Side-chain swaps in a minibinder against a peptidase A2 domain-containing protein

Target, peptidase A2 domain-containing protein (possibly a single domain): MDILKRFEVSYYPSGREVVELVFCFDSGSPYTFIKQTSALRVGKLFELAEPAPFGGLGGGNFGSKKIIHLYVKLLEFWCSQVAYVVEDNILEKDYDVLAGHNFMQIYGIKLLPHEGDIEIDEVRLRLAQRIRYEV

Starting minibinder: MDFEKVEKEIKEILKKYGIKVDYLFIDEDGYVDMGSDDDIKDVVFERLNGKDKYLVIIPNHEDYEKIFAIIDKDGKLLGEELFKRER

The structures and binding effects described here, however plausible, were computed and not measured.

The first candidate, binder swaps Asp42Asn + Phe45Met + Lys84Met, was predicted to destabilize the complex. The original side chains had only grazed target Gln129, Tyr133 and Arg16, respectively. The altered binder could not be placed reliably, and such marginal contacts did not explain why.

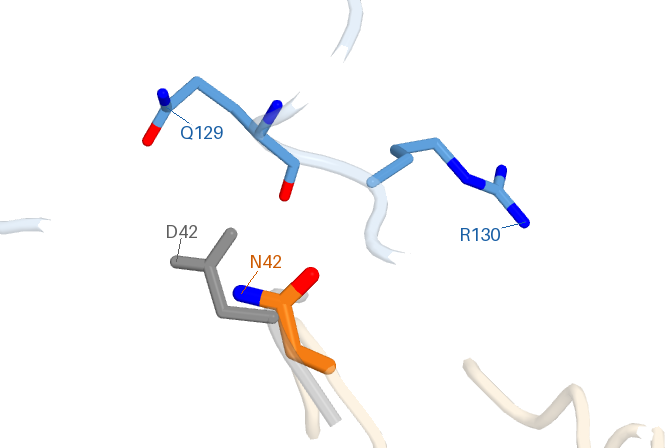
Asp42Asn near target Gln129 and Arg130, with the old side chain in gray, the new one in orange and target residues in blue. Each close-up shows one of several predicted models, with close polar atoms joined by dashes; only those that persist from model to model count as bonds in the text.

Pro59Lys + Glu81Val was strongly disfavored by the calculation. Binder Pro59 had rested against target Pro13, while Glu81 had brushed target Lys44. No dependable binding geometry emerged. A long, charged lysine may have been a poor substitute for the compact proline.

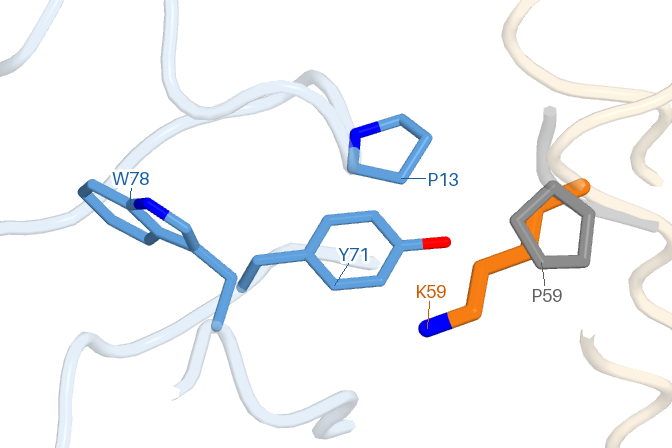
Pro59Lys with target Pro13, Tyr71 and Trp78.

With Leu48Met + Lys66Gln, the modelled interaction got weaker. Binder Leu48 had lain against target Ile67, and Lys66 had hydrogen-bonded to the backbone of target Tyr11 and to both backbone and side chain of target His69. The new arrangement was uncertain, but the shorter, neutral glutamine probably could not reproduce those bonds.

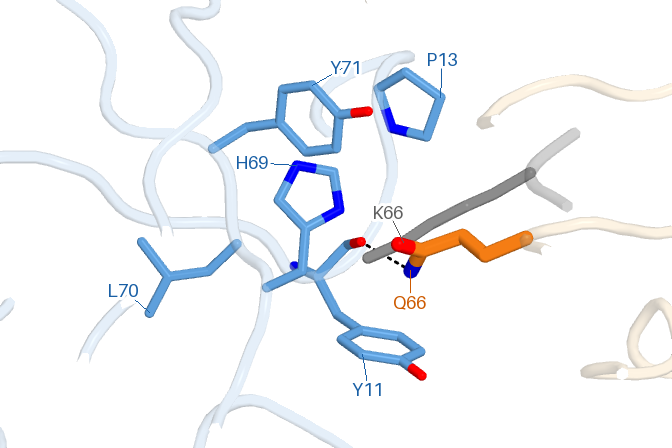
Lys66Gln with target Tyr11, Pro13, His69, Leu70 and Tyr71.

Lys41Phe + Ile70Glu was predicted to stabilize the complex and became the template, the design on which further swaps were made. Binder position 41 had no lasting target contact either way. Ile70 had touched only target Phe46; in a shifted pose, glutamate lay along target Phe46, Leu48 and Ala49 and hydrogen-bonded to the Ala49 backbone. Its methylene groups could preserve the packing while its carboxylate accepted a backbone hydrogen bond, a likely source of the gain.

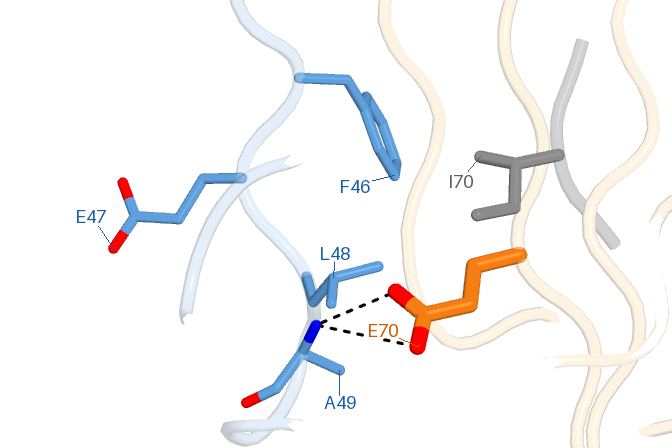
Ile70Glu with target Phe46, Glu47, Leu48 and Ala49.

Gly35His + Asp42Asn + Glu65Asp left the predicted binding essentially unchanged and was not kept. Binder position 35 stayed off the interface, and position 42 lost its hydrogen bond to target Tyr71. As the binder shifted, residue 65 exchanged a hydrogen bond to target Tyr12 for bonds to target Ser14 and Tyr71. Gains and losses apparently balanced.

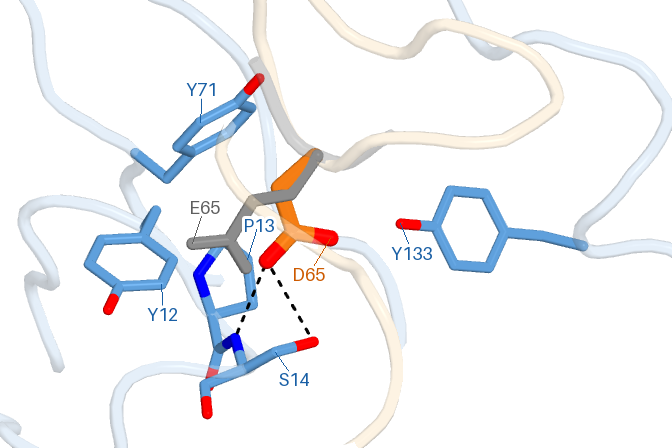
Glu65Asp with target Tyr12, Pro13, Ser14 and Tyr71, the old binder superimposed on the new pose.

The calculation was also indifferent to Leu48Ile + Asn49Asp + Lys51Arg, and the template stood. In this binder loop, residue 48 moved from target Leu48 to target Tyr84. Asn49 had engaged target Tyr31, Pro53, Phe54 and Tyr84, whereas aspartate kept only a backbone hydrogen bond with Tyr31. Residue 51 lost its salt bridge to target Glu50. Why these losses cost so little was unclear.

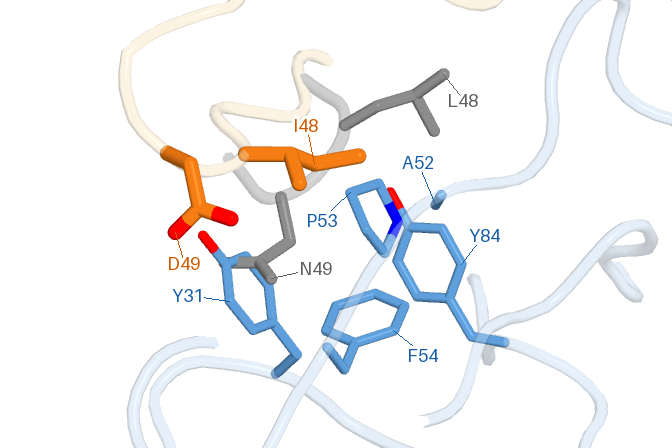
Asn49Asp and Leu48Ile with target Tyr31, Pro53, Phe54 and Tyr84, the old binder superimposed on the new pose.

For Ile57Tyr + Glu81Ile, the predicted effect was strongly negative. Binder Ile57 had sat against target His69 and Glu81 against target Phe46, and the candidate found no convincing pose. Tyrosine may have crowded the histidine, or a branched side chain may have fitted badly at 81, where valine had also accompanied a large loss.

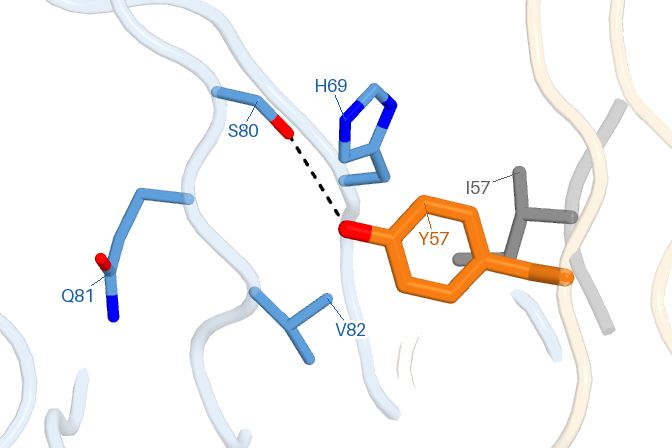
Ile57Tyr with target His69, Ser80, Gln81 and Val82.

Met34Leu + Gly79Gln was favored by the calculation and became the template. Neither residue at binder position 34 made a steady target contact. Gly79 had offered no side chain, but glutamine reached target Phe46 and Ala49 and hydrogen-bonded to the backbone of target Glu47. As at position 70, a long side chain with a polar tip seemed to suit this mix of nonpolar groups and accessible backbone.

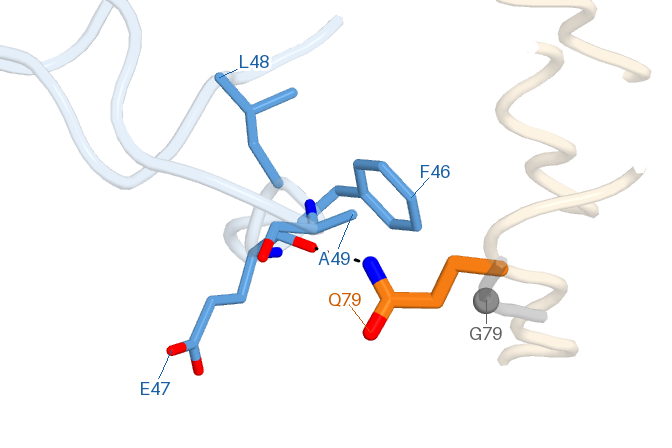
Gly79Gln with target Phe46, Glu47, Leu48 and Ala49.

The modelled interaction got much weaker with Glu46Asn + Lys66Phe + Phe68Ile. Binder residue 46 still met target Val82. Phenylalanine at 66 lay against target Tyr11, His69 and Tyr71 but could form none of lysine's hydrogen bonds. Isoleucine at 68 kept target Phe46 while losing target Ile67 and His69. Nonpolar contact at 66 seemed no replacement for the polar anchor, although the swaps were not separated.

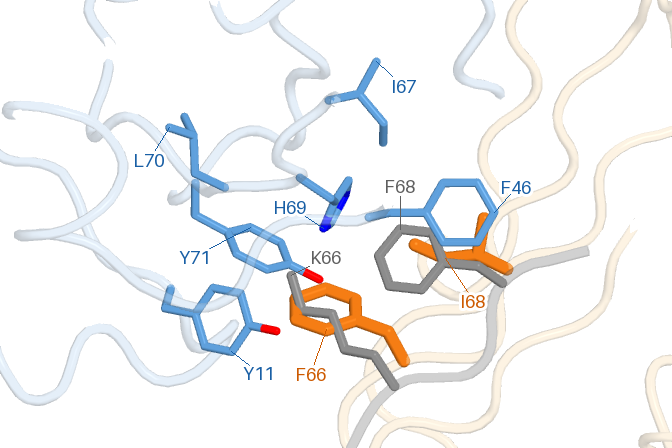
Lys66Phe and Phe68Ile with target Tyr11, Phe46, Ile67, His69 and Tyr71.

Asp42Glu + Pro59Val + Phe68Tyr had a positive predicted effect and was carried forward. Longer by a methylene, binder Glu42 kept the hydrogen bond to target Tyr71 and added one to target Ser80. Residue 59 moved from target His69 to target Pro13 as the pose adjusted. Tyr68 preserved the packing on target Phe46, Ile67 and His69 and added a hydrogen bond to target Tyr11. Extending polar reach without sacrificing packing may have helped.

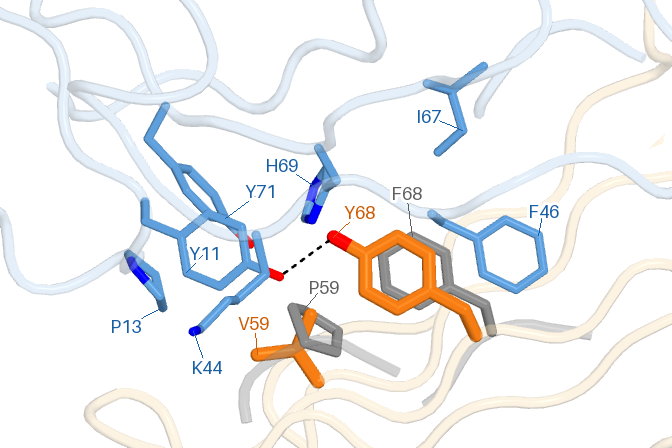
Phe68Tyr and Pro59Val with target Tyr11, Pro13, Phe46, Ile67 and His69.

Glu9Lys + Asp33Tyr + Glu81Ala was predicted to stabilize the complex further and became the template. Binder position 9, in a helix, stayed clear of the target, and Tyr33 merely skimmed target Arg132. Alanine at 81 touched target Phe46, as glutamate had. The contacts offered little explanation, though a methyl group may have suited the aromatic ring better than a charged side chain.

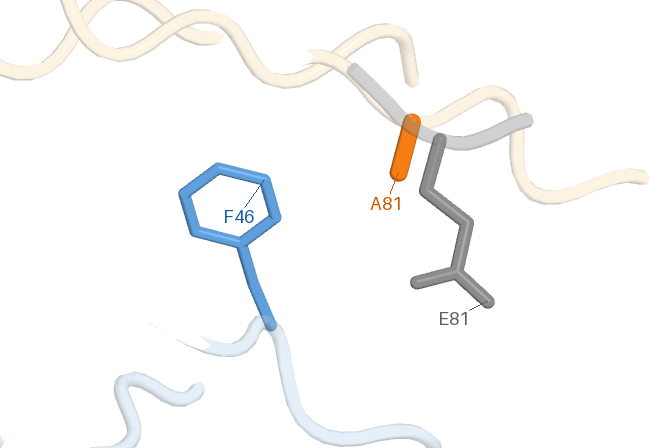
Glu81Ala with target Phe46.

The calculation disfavored Phe41Glu + Tyr68Ile. Binder position 41 remained out of contact. In the template, Tyr68 had covered target Phe46, Ile67 and His69 and hydrogen-bonded to the His69 backbone; isoleucine retained only Phe46. The pose also shifted, and binder Glu42 lost its bond to target Ser80. The penalty could have come from this rearrangement or from the new charge at 41.

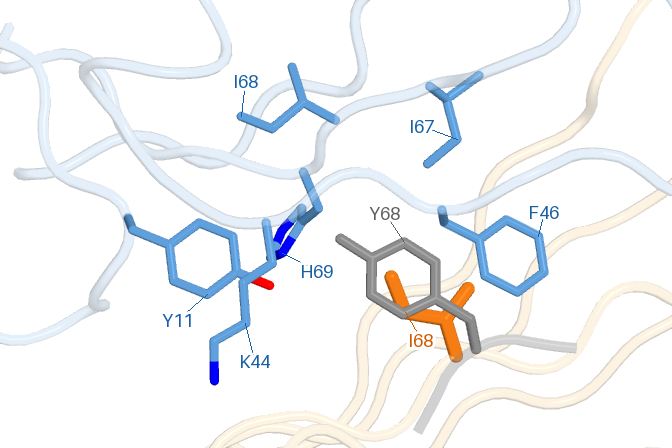
Tyr68Ile with target Tyr11, Phe46, Ile67 and His69.

Asp39Asn + Val44Leu + Ala69Gly was predicted to destabilize the complex. Leucine at binder position 44 met target His69 just as valine had, while positions 39 and 69 lost faint contacts with target Tyr133 and Phe46, respectively. These small differences did not account for the result, although glycine can loosen a strand.

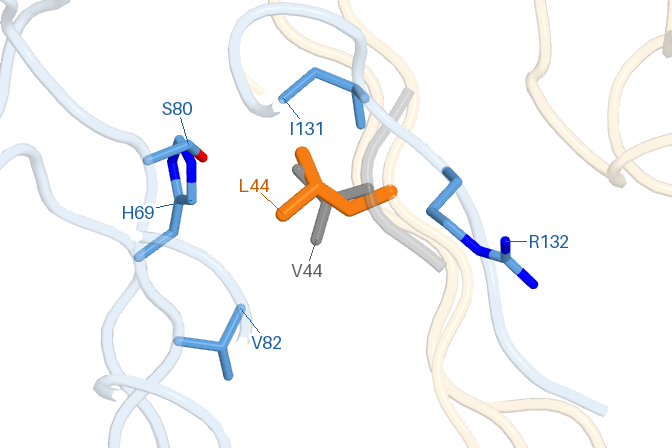
Val44Leu with target His69, Ser80, Val82, Ile131 and Arg132.

A large negative effect was predicted for Tyr23Arg + Glu42Asp + Tyr68Ile. Binder Arg23 scarcely reached target Val135. The shorter Asp42 held target Tyr71 but lost target Ser80, Ile68 again touched only target Phe46, and binder Val44 came away from target His69. Thinning the contacts on several sides of this histidine probably added up.

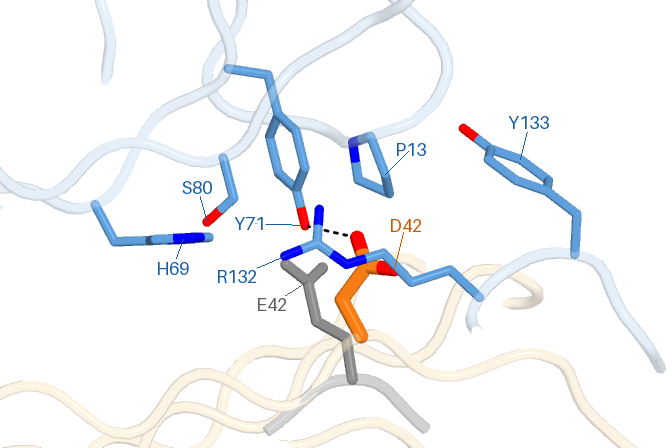
Glu42Asp with target His69, Tyr71 and Ser80.

Leu34Asp + Ala81Lys + Arg85Tyr weakened the modelled interaction. Binder residue 34 lost a glancing contact with target Arg132. Tyr85 replaced a like-charge encounter with target Arg16 by packing and a hydrogen bond, seemingly a good exchange. Lys81 still touched target Phe46, but binder Glu70 no longer did, and Tyr68 lost its bond to the target His69 backbone. Lysine may have crowded its neighbors, or aspartate may have unsettled the binder's fold.

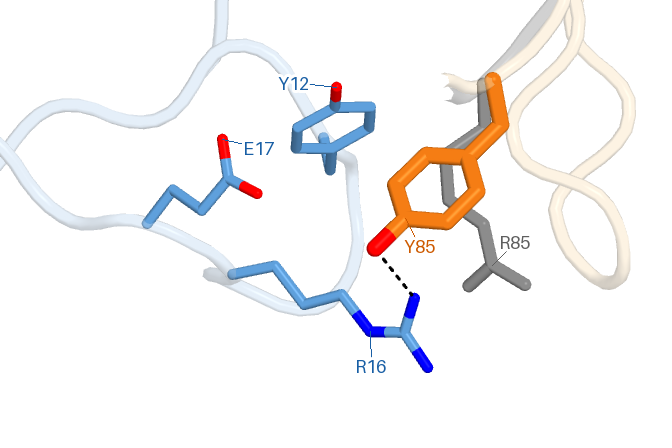
Arg85Tyr with target Tyr12, Arg16 and Glu17.

Val59Phe + Glu70Ile + Glu80Tyr was predicted to destabilize the complex severely. Binder Phe59 gained packing on target His69 and Tyr71, while Tyr80 made no lasting contact. Restoring isoleucine at 70 gave up target Leu48 and Ala49, including the backbone hydrogen bond. This mirrored the earlier gain with glutamate, though bulk at 59 may also have hurt.

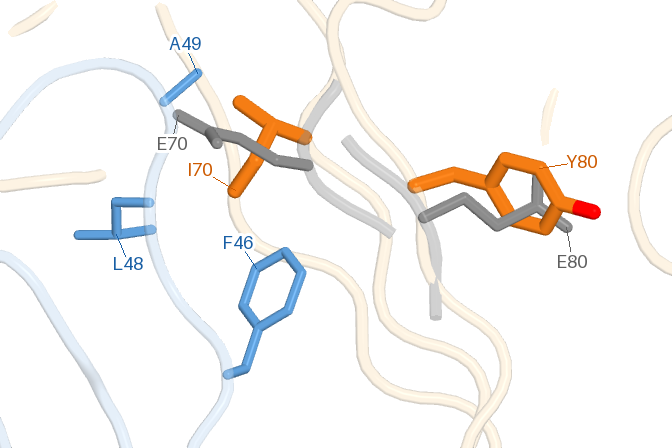
Glu70Ile and Glu80Tyr with target Phe46, Leu48 and Ala49.

Tyr68Thr + Phe83Tyr had no appreciable predicted effect and was set aside. Binder Thr68 touched only target Phe46, and residue 83 kept target Lys44 but lost Phe46. Because threonine surrendered the same contacts as isoleucine, the ring at 68 appeared dispensable in this setting, and its loss alone could not explain the earlier penalties.

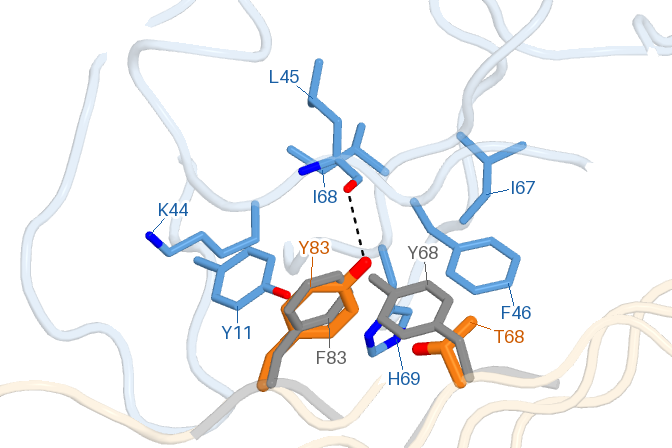
Phe83Tyr and Tyr68Thr with target Lys44, Phe46, Ile67 and His69.

The calculation neither favored nor disfavored Phe41Trp + Tyr64Trp + Phe83Tyr, so the template remained. Binder position 41 still made no steady contact. Trp64 covered target Tyr12, Pro13, Ser14 and Arg16 as tyrosine had, without the hydrogen bond to Ser14. Tyr83 kept target Lys44 and Phe46 and gained a bond to the target Leu45 backbone. These sites seemed to tolerate aromatic exchanges.

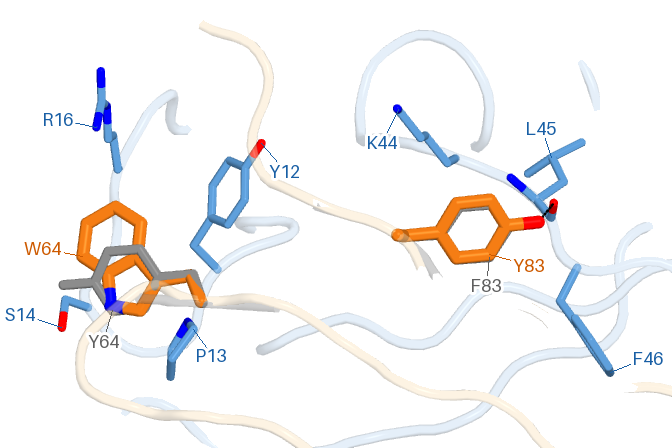
Tyr64Trp and Phe83Tyr with target Tyr12, Pro13, Ser14, Arg16, Lys44, Leu45 and Phe46.

With Lys66Gly + Phe83Tyr, the modelled interaction became far weaker. Glycine at binder position 66 lost all contact with target Tyr11 and His69. The binder shifted, Tyr83 left target Lys44 and Phe46, and binder Asn49 released target Tyr31. Since Phe83Tyr had appeared in two neutral candidates, removal of the lysine was the likelier cause.

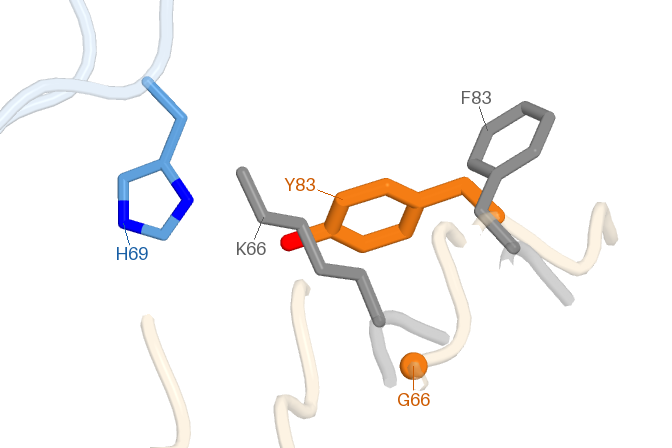
Phe83Tyr and Lys66Gly with target His69, the old binder superimposed on the new pose.

The best design overall was the template completed by Glu9Lys + Asp33Tyr + Glu81Ala, which also carried Met34Leu, Lys41Phe, Asp42Glu, Pro59Val, Phe68Tyr, Ile70Glu and Gly79Gln. It was predicted to bind far better than the starting binder, with a confidently modelled interface.

Final minibinder: MDFEKVEKKIKEILKKYGIKVDYLFIDEDGYVYLGSDDDIFEVVFERLNGKDKYLVIIVNHEDYEKIYAEIDKDGKLLQEALFKRER

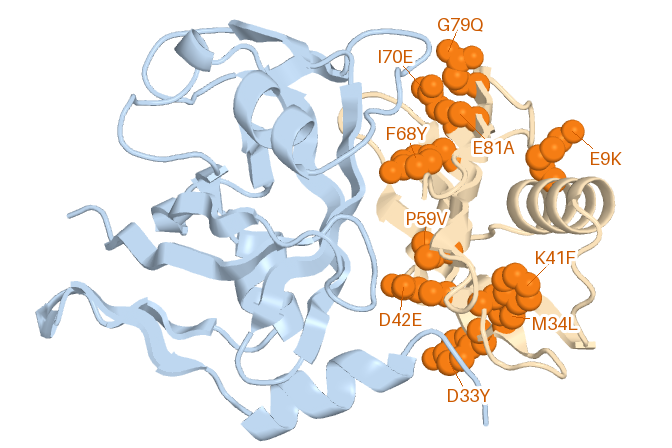
The whole final complex, with the target in pale blue, the binder in pale orange and side chains differing from the start as orange spheres.

The predictions favored a binder whose strands covered target Phe46 and His69 and fastened polar groups to the nearby backbone. The best-supported requirements were lysine at binder position 66, bonding to target Tyr11 and His69, and glutamate at 70, reaching the target Ala49 backbone. Gln79, bonding to the target Glu47 backbone, and Glu42, spanning target Tyr71 and Ser80, followed the same pattern of long side chains with polar tips. Around them, the favored binder had aliphatic residues at 44, 55 and 57, compact ones at 59 and 81, and aromatics at 64, 68 and 83, although threonine was tolerated at 68.

The calculations argued against replacing Lys66, making position 70 purely nonpolar, placing large residues at 57 or 59, and using valine, isoleucine or lysine at 81 or isoleucine at 68. Because every candidate combined swaps, these preferences for individual positions remained inferences.